Design review: an antibody Fv against D-alanine--poly(phosphoribitol) ligase subunit 2

The starting design is an antibody Fv that sits on its target, D-alanine--poly(phosphoribitol) ligase subunit 2 from Actinomycetes, by way of its heavy-chain loops. All structures and binding effects described here come from computation, and none from measurement. Residues are numbered sequentially along each chain, not by an antibody scheme.

Target sequence: MSAAAVHDRVREFVLDSLLLGDADRMPADDDSLLESGVIDSTGILELIEFLEEAFGVHVADDETVPGNLDGINRVVAYVARKQS

Starting design: VH: QVQLVQSGAEVKKPGSSVKVSCKASGGRFNIFEMSWVRQAPGQGLEWMGWIFAFFGKTNYAQKFQGRVIITADESSNTAYMELNSLKSEDTAVYYCAKIYVIRTRTGNRRGRLIEEIWGQGTMVTVSS VL: DIVLTQTPLSLPVSLGDQASISCRSSQSLLDSDGNNLLHWYLQKPGQSPKLLIYKASNRQSGVPDRFSGSGSGTDFTLKISRVEAEDLGVYFCSQSLYPYTSTFGAGTKLELK

In CDR-H1, heavy-chain R28 reaches target I48, V59 and D61, heavy-chain N30 hydrogen-bonds to target D61 and T64, and heavy-chain I31 and E33 meet the target helix bearing S41, I44 and L45. In CDR-H2, heavy-chain F52, F54 and F55 cover a largely nonpolar patch that includes target L34, I44, V65 and P66. In CDR-H3, heavy-chain V101 rests on target D40 and heavy-chain R103 pairs with target E46. Each trial is compared with the parent sequence, meaning the best design so far.

Trial 1 makes the heavy-chain edit F54P. The phenylalanine lies against target I44, T64, V65 and P66. The edit is predicted to render the binder far less potent at binding the target, and the variant cannot be placed with confidence. Proline probably fails to cover this patch, and its constrained backbone may also distort CDR-H2.

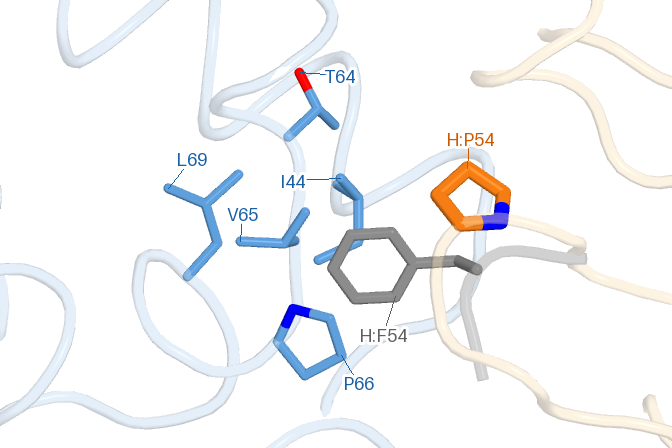
Heavy-chain F54P near target I44, T64, V65, P66 and L69, with the old side chain gray, the new one orange and target residues blue. Only one of the repeated predictions is pictured each time, with dashes for its possible hydrogen bonds; a bond that most other predictions lack is treated as absent in the text.

Trial 2 tests heavy-chain F52E, replacing a ring that contacts target D40, S41 and I44. In the model, the edit appears detrimental to binding. No reliable pose emerges, but the chemistry suggests a cause: glutamate gives up the nonpolar contact and brings a negative charge near target D40.

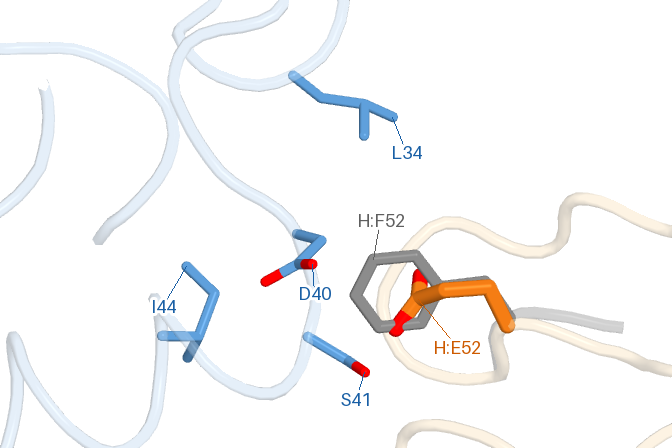
Heavy-chain F52E with target L34, D40, S41 and I44.

Trial 3 combines heavy-chain F52N, N108D and R110F. F52 again starts on target D40, S41 and I44, while in CDR-H3 N108 grazes target R25 and R110 grazes target G37 and D40. Following these edits, the complex is predicted to be much less stable, and its arrangement is uncertain. Losing the ring is a plausible cause in light of trial 2, though the edits cannot be separated.

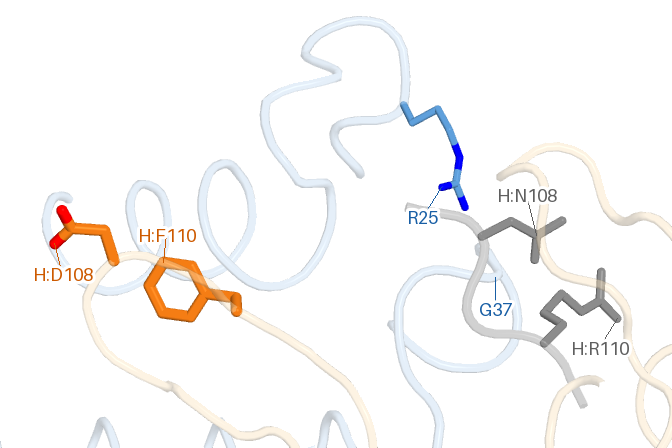
Heavy-chain R110F and N108D near target R25 and G37, with the variant laid onto the earlier design's pose.

Trial 4 brings together heavy-chain R28D, F55P and R110T. R28 leans on target I48, hydrogen-bonds to the backbone of V59 and forms a salt bridge with D61. F55 contacts target L34, P66 and D70, and R110 only brushes G37 and D40. These edits render the binder far less potent in the prediction, with no dependable pose. An aspartate facing target D61 and a proline in CDR-H2 could each be responsible.

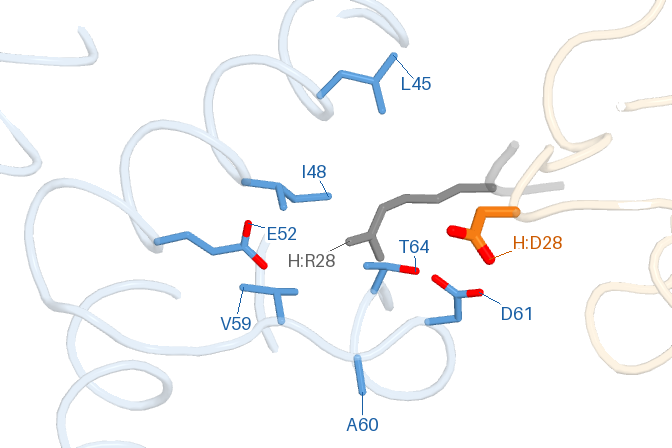
Heavy-chain R28D near target I48, E52, V59 and D61, with the variant laid onto the earlier design's pose.

Trial 5 makes heavy-chain I99A at the base of CDR-H3, where the isoleucine has no lasting contact with the target. The edit appears beneficial to predicted binding and enters the parent sequence. Alanine does not reach the target either, but heavy-chain R109 gains a backbone-to-backbone hydrogen bond with target G37. The effect is presumably indirect, with a smaller residue at the base letting the long loop settle differently.

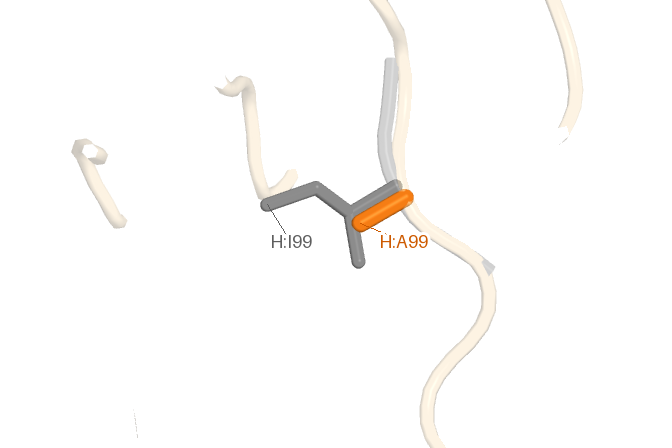
Heavy-chain I99A, with no target residue close enough to be drawn.

Trial 6 applies heavy-chain F55Y, V101T and R105L. F55 lies on target L34, P66 and D70, V101 rests on target D40, and R105 skims target L20. Following these edits, the modelled complex is more stable, and all of them are carried forward. Heavy-chain Y55 now lies against target L34 and E35 and hydrogen-bonds to E35, while heavy-chain F54 gains contact with L34. Heavy-chain T101 hydrogen-bonds to target D40, and heavy-chain L105 still only skims L20. Adding hydroxyls beside acidic residues while keeping side-chain shape may explain the gain, but no edit is tested alone.

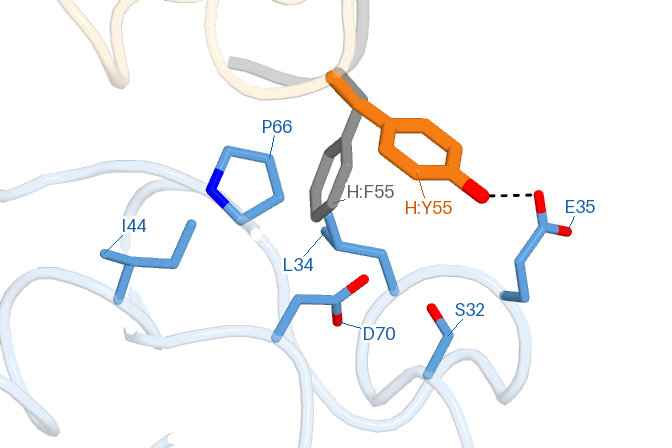
Heavy-chain F55Y with target L34, E35, P66 and D70.

Trial 7 tests heavy-chain T101I, at the threonine that hydrogen-bonds to target D40. The edit is expected to render the binder less potent. Isoleucine sits against D40 without that bond, and heavy-chain R103 also comes to rest on D40. Further along the loop, heavy-chain G107 loses its backbone hydrogen bond to target R25, and heavy-chain R109 lets go of target G37 and V38. Isoleucine is longer than threonine or valine, so it may crowd this spot and shift the loop.

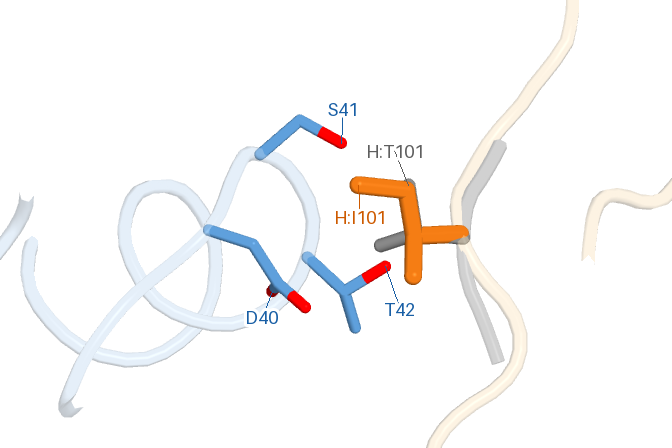
Heavy-chain T101I with target D40, S41 and T42.

Trial 8 combines heavy-chain Y100E, T101V and R109G. Y100 grazes target T42, and T101 bonds to target D40. In the parent sequence, R109 has its backbone bond to target G37, lies along V38, I39 and D40, and forms salt bridges with D40 and E46. Together the edits appear inconsequential for computed binding, and none is kept. Heavy-chain E100 still grazes T42, V101 rests on D40, and G109 retains only the backbone bond, while heavy-chain G107 parts from target R25. Either the lost contacts are worth less than they look, or another edit offsets them.

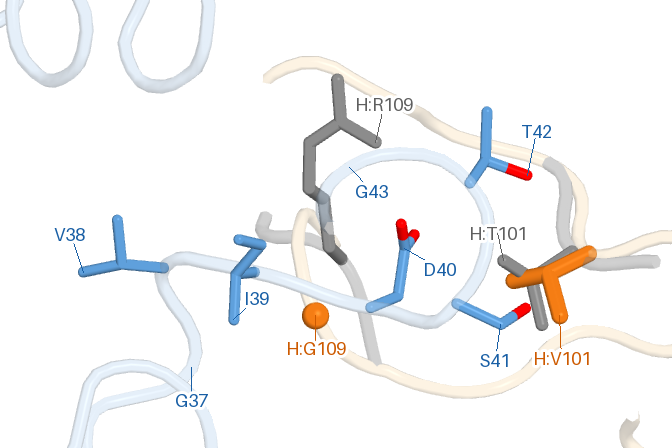
Heavy-chain R109G and T101V with target G37, V38, I39, D40 and T42.

Trial 9 makes heavy-chain E33P. The glutamate sits against target S41 and hydrogen-bonds to it. Following the edit, the complex is computed to be far less stable, and the binder has no well-defined placement. Proline's side chain cannot accept that bond, and it may also disturb the backbone at the end of CDR-H1.

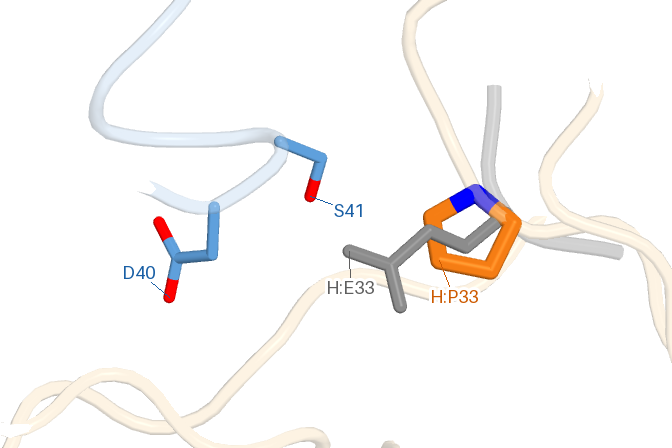
Heavy-chain E33P with target D40 and S41.

Trial 10 tests heavy-chain R28M. The arginine now has salt bridges with target E52 and D61, along with its contact with I48 and its bond to the V59 backbone. The edit is predicted to render the binder neither more nor less potent, so arginine stays. Methionine lies on target I48 and T64, and heavy-chain N30 shifts its hydrogen bond from the backbone of T64 to the side chain. The salt bridges seem replaceable, perhaps because a long nonpolar side chain makes up for them by packing.

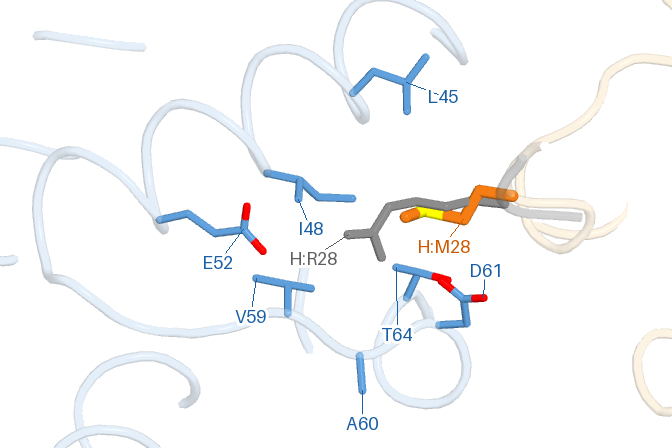
Heavy-chain R28M with target I48, E52, V59, D61 and T64.

Trial 11 applies heavy-chain L105G, T106I and R109K. L105 skims target L20, T106 makes a backbone hydrogen bond to target R25, and R109 runs along target G37 to D40 with salt bridges to D40 and E46. In the model, the set appears inconsequential for binding and is not adopted. Heavy-chain G105 and K109 have no persistent contact, and I106 only brushes target L19, L20 and D22. Heavy-chain R110, however, now bonds to the backbone of target V38 and rests on D40. One arginine may be standing in for another, which suggests an adaptable loop tip.

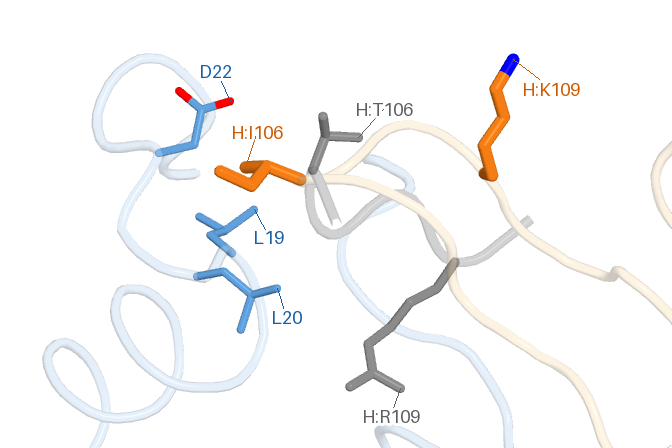
Heavy-chain R109K and T106I near target L19, L20 and D22, with the old binder laid onto the new pose.

Trial 12 brings together heavy-chain F52T, Y55M and T101S. F52 now lies on target L34 and S41, Y55 contacts L34 and bonds to E35, and T101 bonds to D40. Following these edits, the predicted complex is much less stable. Heavy-chain T52 falls out of steady contact, M55 keeps the packing without the hydrogen bond, and S101 still bonds to D40. Heavy-chain G107 loses target R25 and heavy-chain R109 loses G37 and V38, while heavy-chain R28 and F54 pick up target T64 and D70, respectively. The missing ring at position 52 is a likely contributor, though it is not isolated.

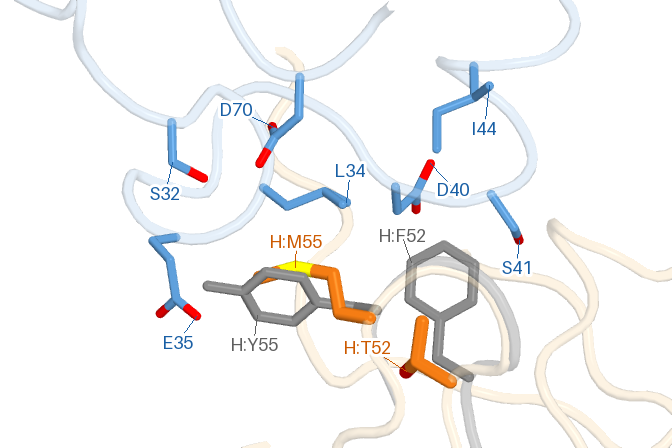
Heavy-chain Y55M and F52T with target L34, E35, D40, S41 and I44.

Trial 13 combines heavy-chain F52Y, F54V and R110Y. F52 contacts target L34 and S41, and F54 spans target L34, I44, T64, V65 and P66. R110 rests on target G37 and bonds to the backbone of E35. The edits are predicted to render the binder far less potent, and no trustworthy pose is found. Valine may be too small for the patch that F54 covers, although either tyrosine could also interfere.

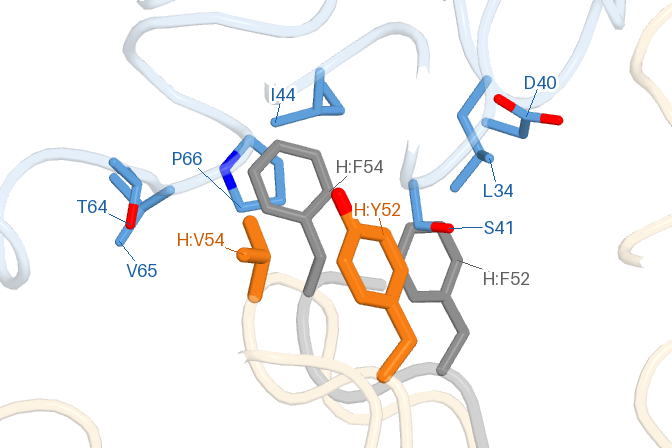
Heavy-chain F54V and F52Y with target L34, S41, I44, T64, V65 and P66.

Trial 14 applies heavy-chain R28Y, F52R and Y55T. R28 engages target I48, E52, V59 and D61, F52 sits on target L34 and S41, and Y55 holds target L34 and E35. By computation, the combination appears strongly detrimental to binding, leaving the pose unresolved. Stripping two rings from CDR-H2 probably uncovers the area around target L34. The effect of tyrosine at heavy-chain position 28 cannot be read separately.

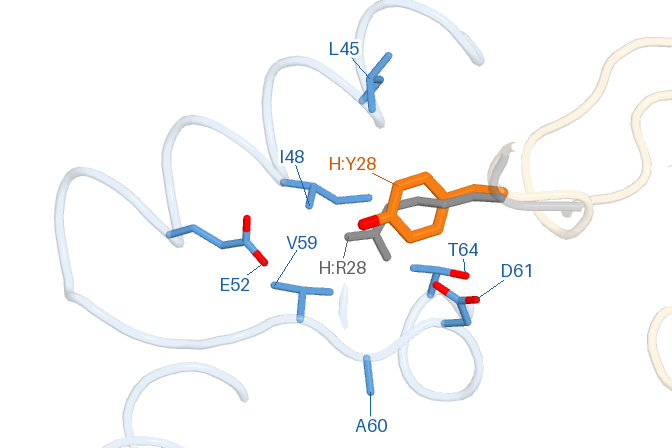
Heavy-chain R28Y with target I48, E52, V59 and D61.

Trial 15 tests heavy-chain I31Y, where the isoleucine nestles against target I44 and L45. Following the edit, the complex is expected to be far less stable, and the model cannot place the binder reliably. The likely problem is shape, since a long, rigid ring with a polar tip would fit poorly where a compact aliphatic side chain meets the helix.

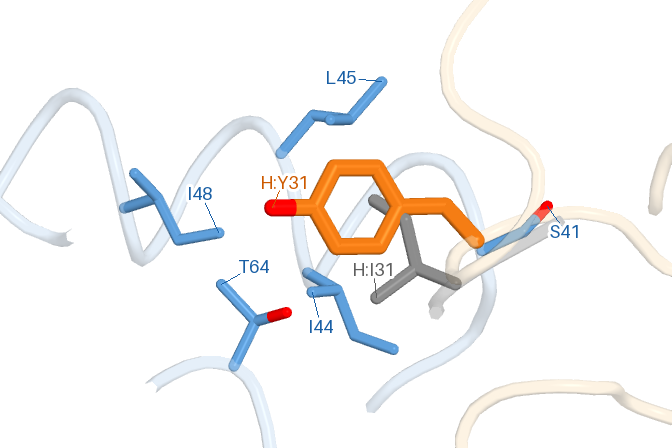
Heavy-chain I31Y with target S41, I44, L45, I48 and T64.

Trial 16 makes heavy-chain Y100E, T101V and T104E. Y100 grazes target T42, T101 bonds to target D40, and T104 grazes target L20. These edits render the binder more potent in the prediction, and all join the parent sequence. The glutamates remain as peripheral as the residues they replace, and heavy-chain V101 rests on D40. Heavy-chain R109 gains a hydrogen bond to the backbone of target L18 but gives up its backbone bond to G37, its packing on V38 and its salt bridge with E46.

These contacts do not explain the gain. The glutamates might steady an arginine-rich loop by balancing its charge. Trial 8 shares Y100E and T101V, so the difference between the two could come from adding T104E, keeping R109, or both.

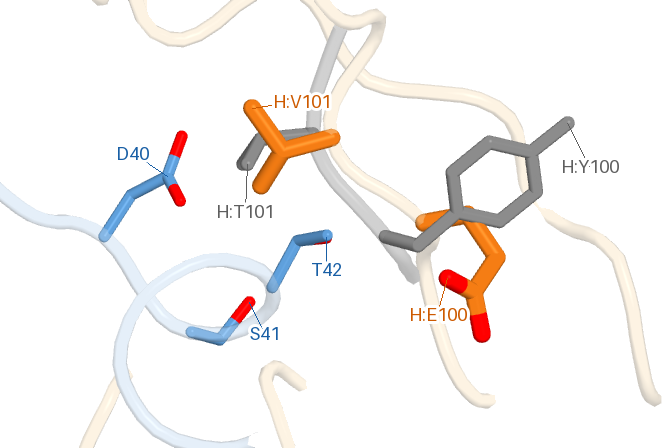
Heavy-chain T101V and Y100E with target D40, S41 and T42.

Trial 17 combines heavy-chain F52W, Y55E and L105V. F52 lies on target L34 and S41, Y55 contacts L34 and bonds to E35, and L105 skims L20. The set appears detrimental to modelled binding and is not kept. Heavy-chain W52 spreads over target L34, D40, S41 and I44, and V105 still skims L20. Heavy-chain E55 keeps contact with L34 but puts its negative charge close to target E35, and heavy-chain R109 loses its bond to L18 and its packing on I39. Charge repulsion may outweigh any benefit of the larger ring, but tryptophan is not tested alone.

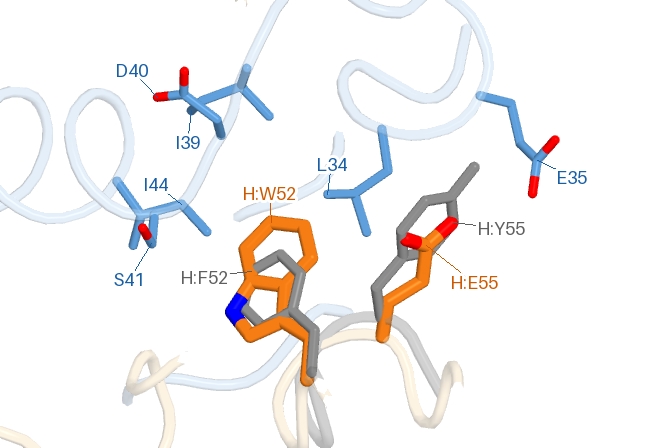
Heavy-chain F52W and Y55E with target L34, E35, D40, S41 and I44.

The best design overall is the one from trial 16, which has a confident modelled interface and is predicted to bind far better than the start. It carries heavy-chain F55Y, I99A, Y100E, T104E and R105L, with position 101 back at valine and the light-chain sequence unchanged.

Final design: VH: QVQLVQSGAEVKKPGSSVKVSCKASGGRFNIFEMSWVRQAPGQGLEWMGWIFAFYGKTNYAQKFQGRVIITADESSNTAYMELNSLKSEDTAVYYCAKAEVIRELTGNRRGRLIEEIWGQGTMVTVSS VL: DIVLTQTPLSLPVSLGDQASISCRSSQSLLDSDGNNLLHWYLQKPGQSPKLLIYKASNRQSGVPDRFSGSGSGTDFTLKISRVEAEDLGVYFCSQSLYPYTSTFGAGTKLELK

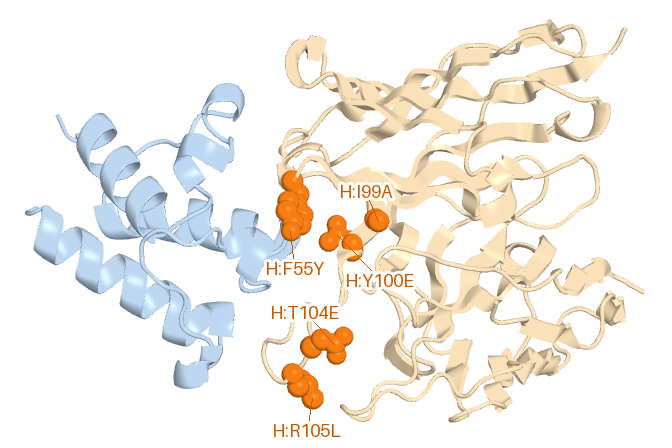
The whole final complex, with the target pale blue, the binder pale orange and the side chains that differ from the start as orange spheres.

For this target, the predictions favor nonpolar cover over L34, I44, L45, V65 and P66, supplied by phenylalanines at heavy-chain positions 52 and 54 and a compact aliphatic residue at 31. Around that core, they favor a hydrogen-bonding glutamate at heavy-chain 33 for target S41 and, on less direct evidence, a tyrosine at 55 for target E35. Heavy-chain N30 bonds to target D61 and T64 and is never varied. Heavy-chain position 28 takes a long, flexible side chain against target I48, with arginine and methionine about equal.

CDR-H3 leaves more room for change. The predictions favor alanine over isoleucine at heavy-chain 99 and valine or threonine at 101, and the best design has glutamates at 100 and 104, with R103 and R109 pairing with target E46 and D40. They argue against proline at heavy-chain 33 or 54, a bulky ring at 31 and isoleucine at 101. They also discourage removing the CDR-H2 rings or placing acidic side chains there, next to target E35 and D40.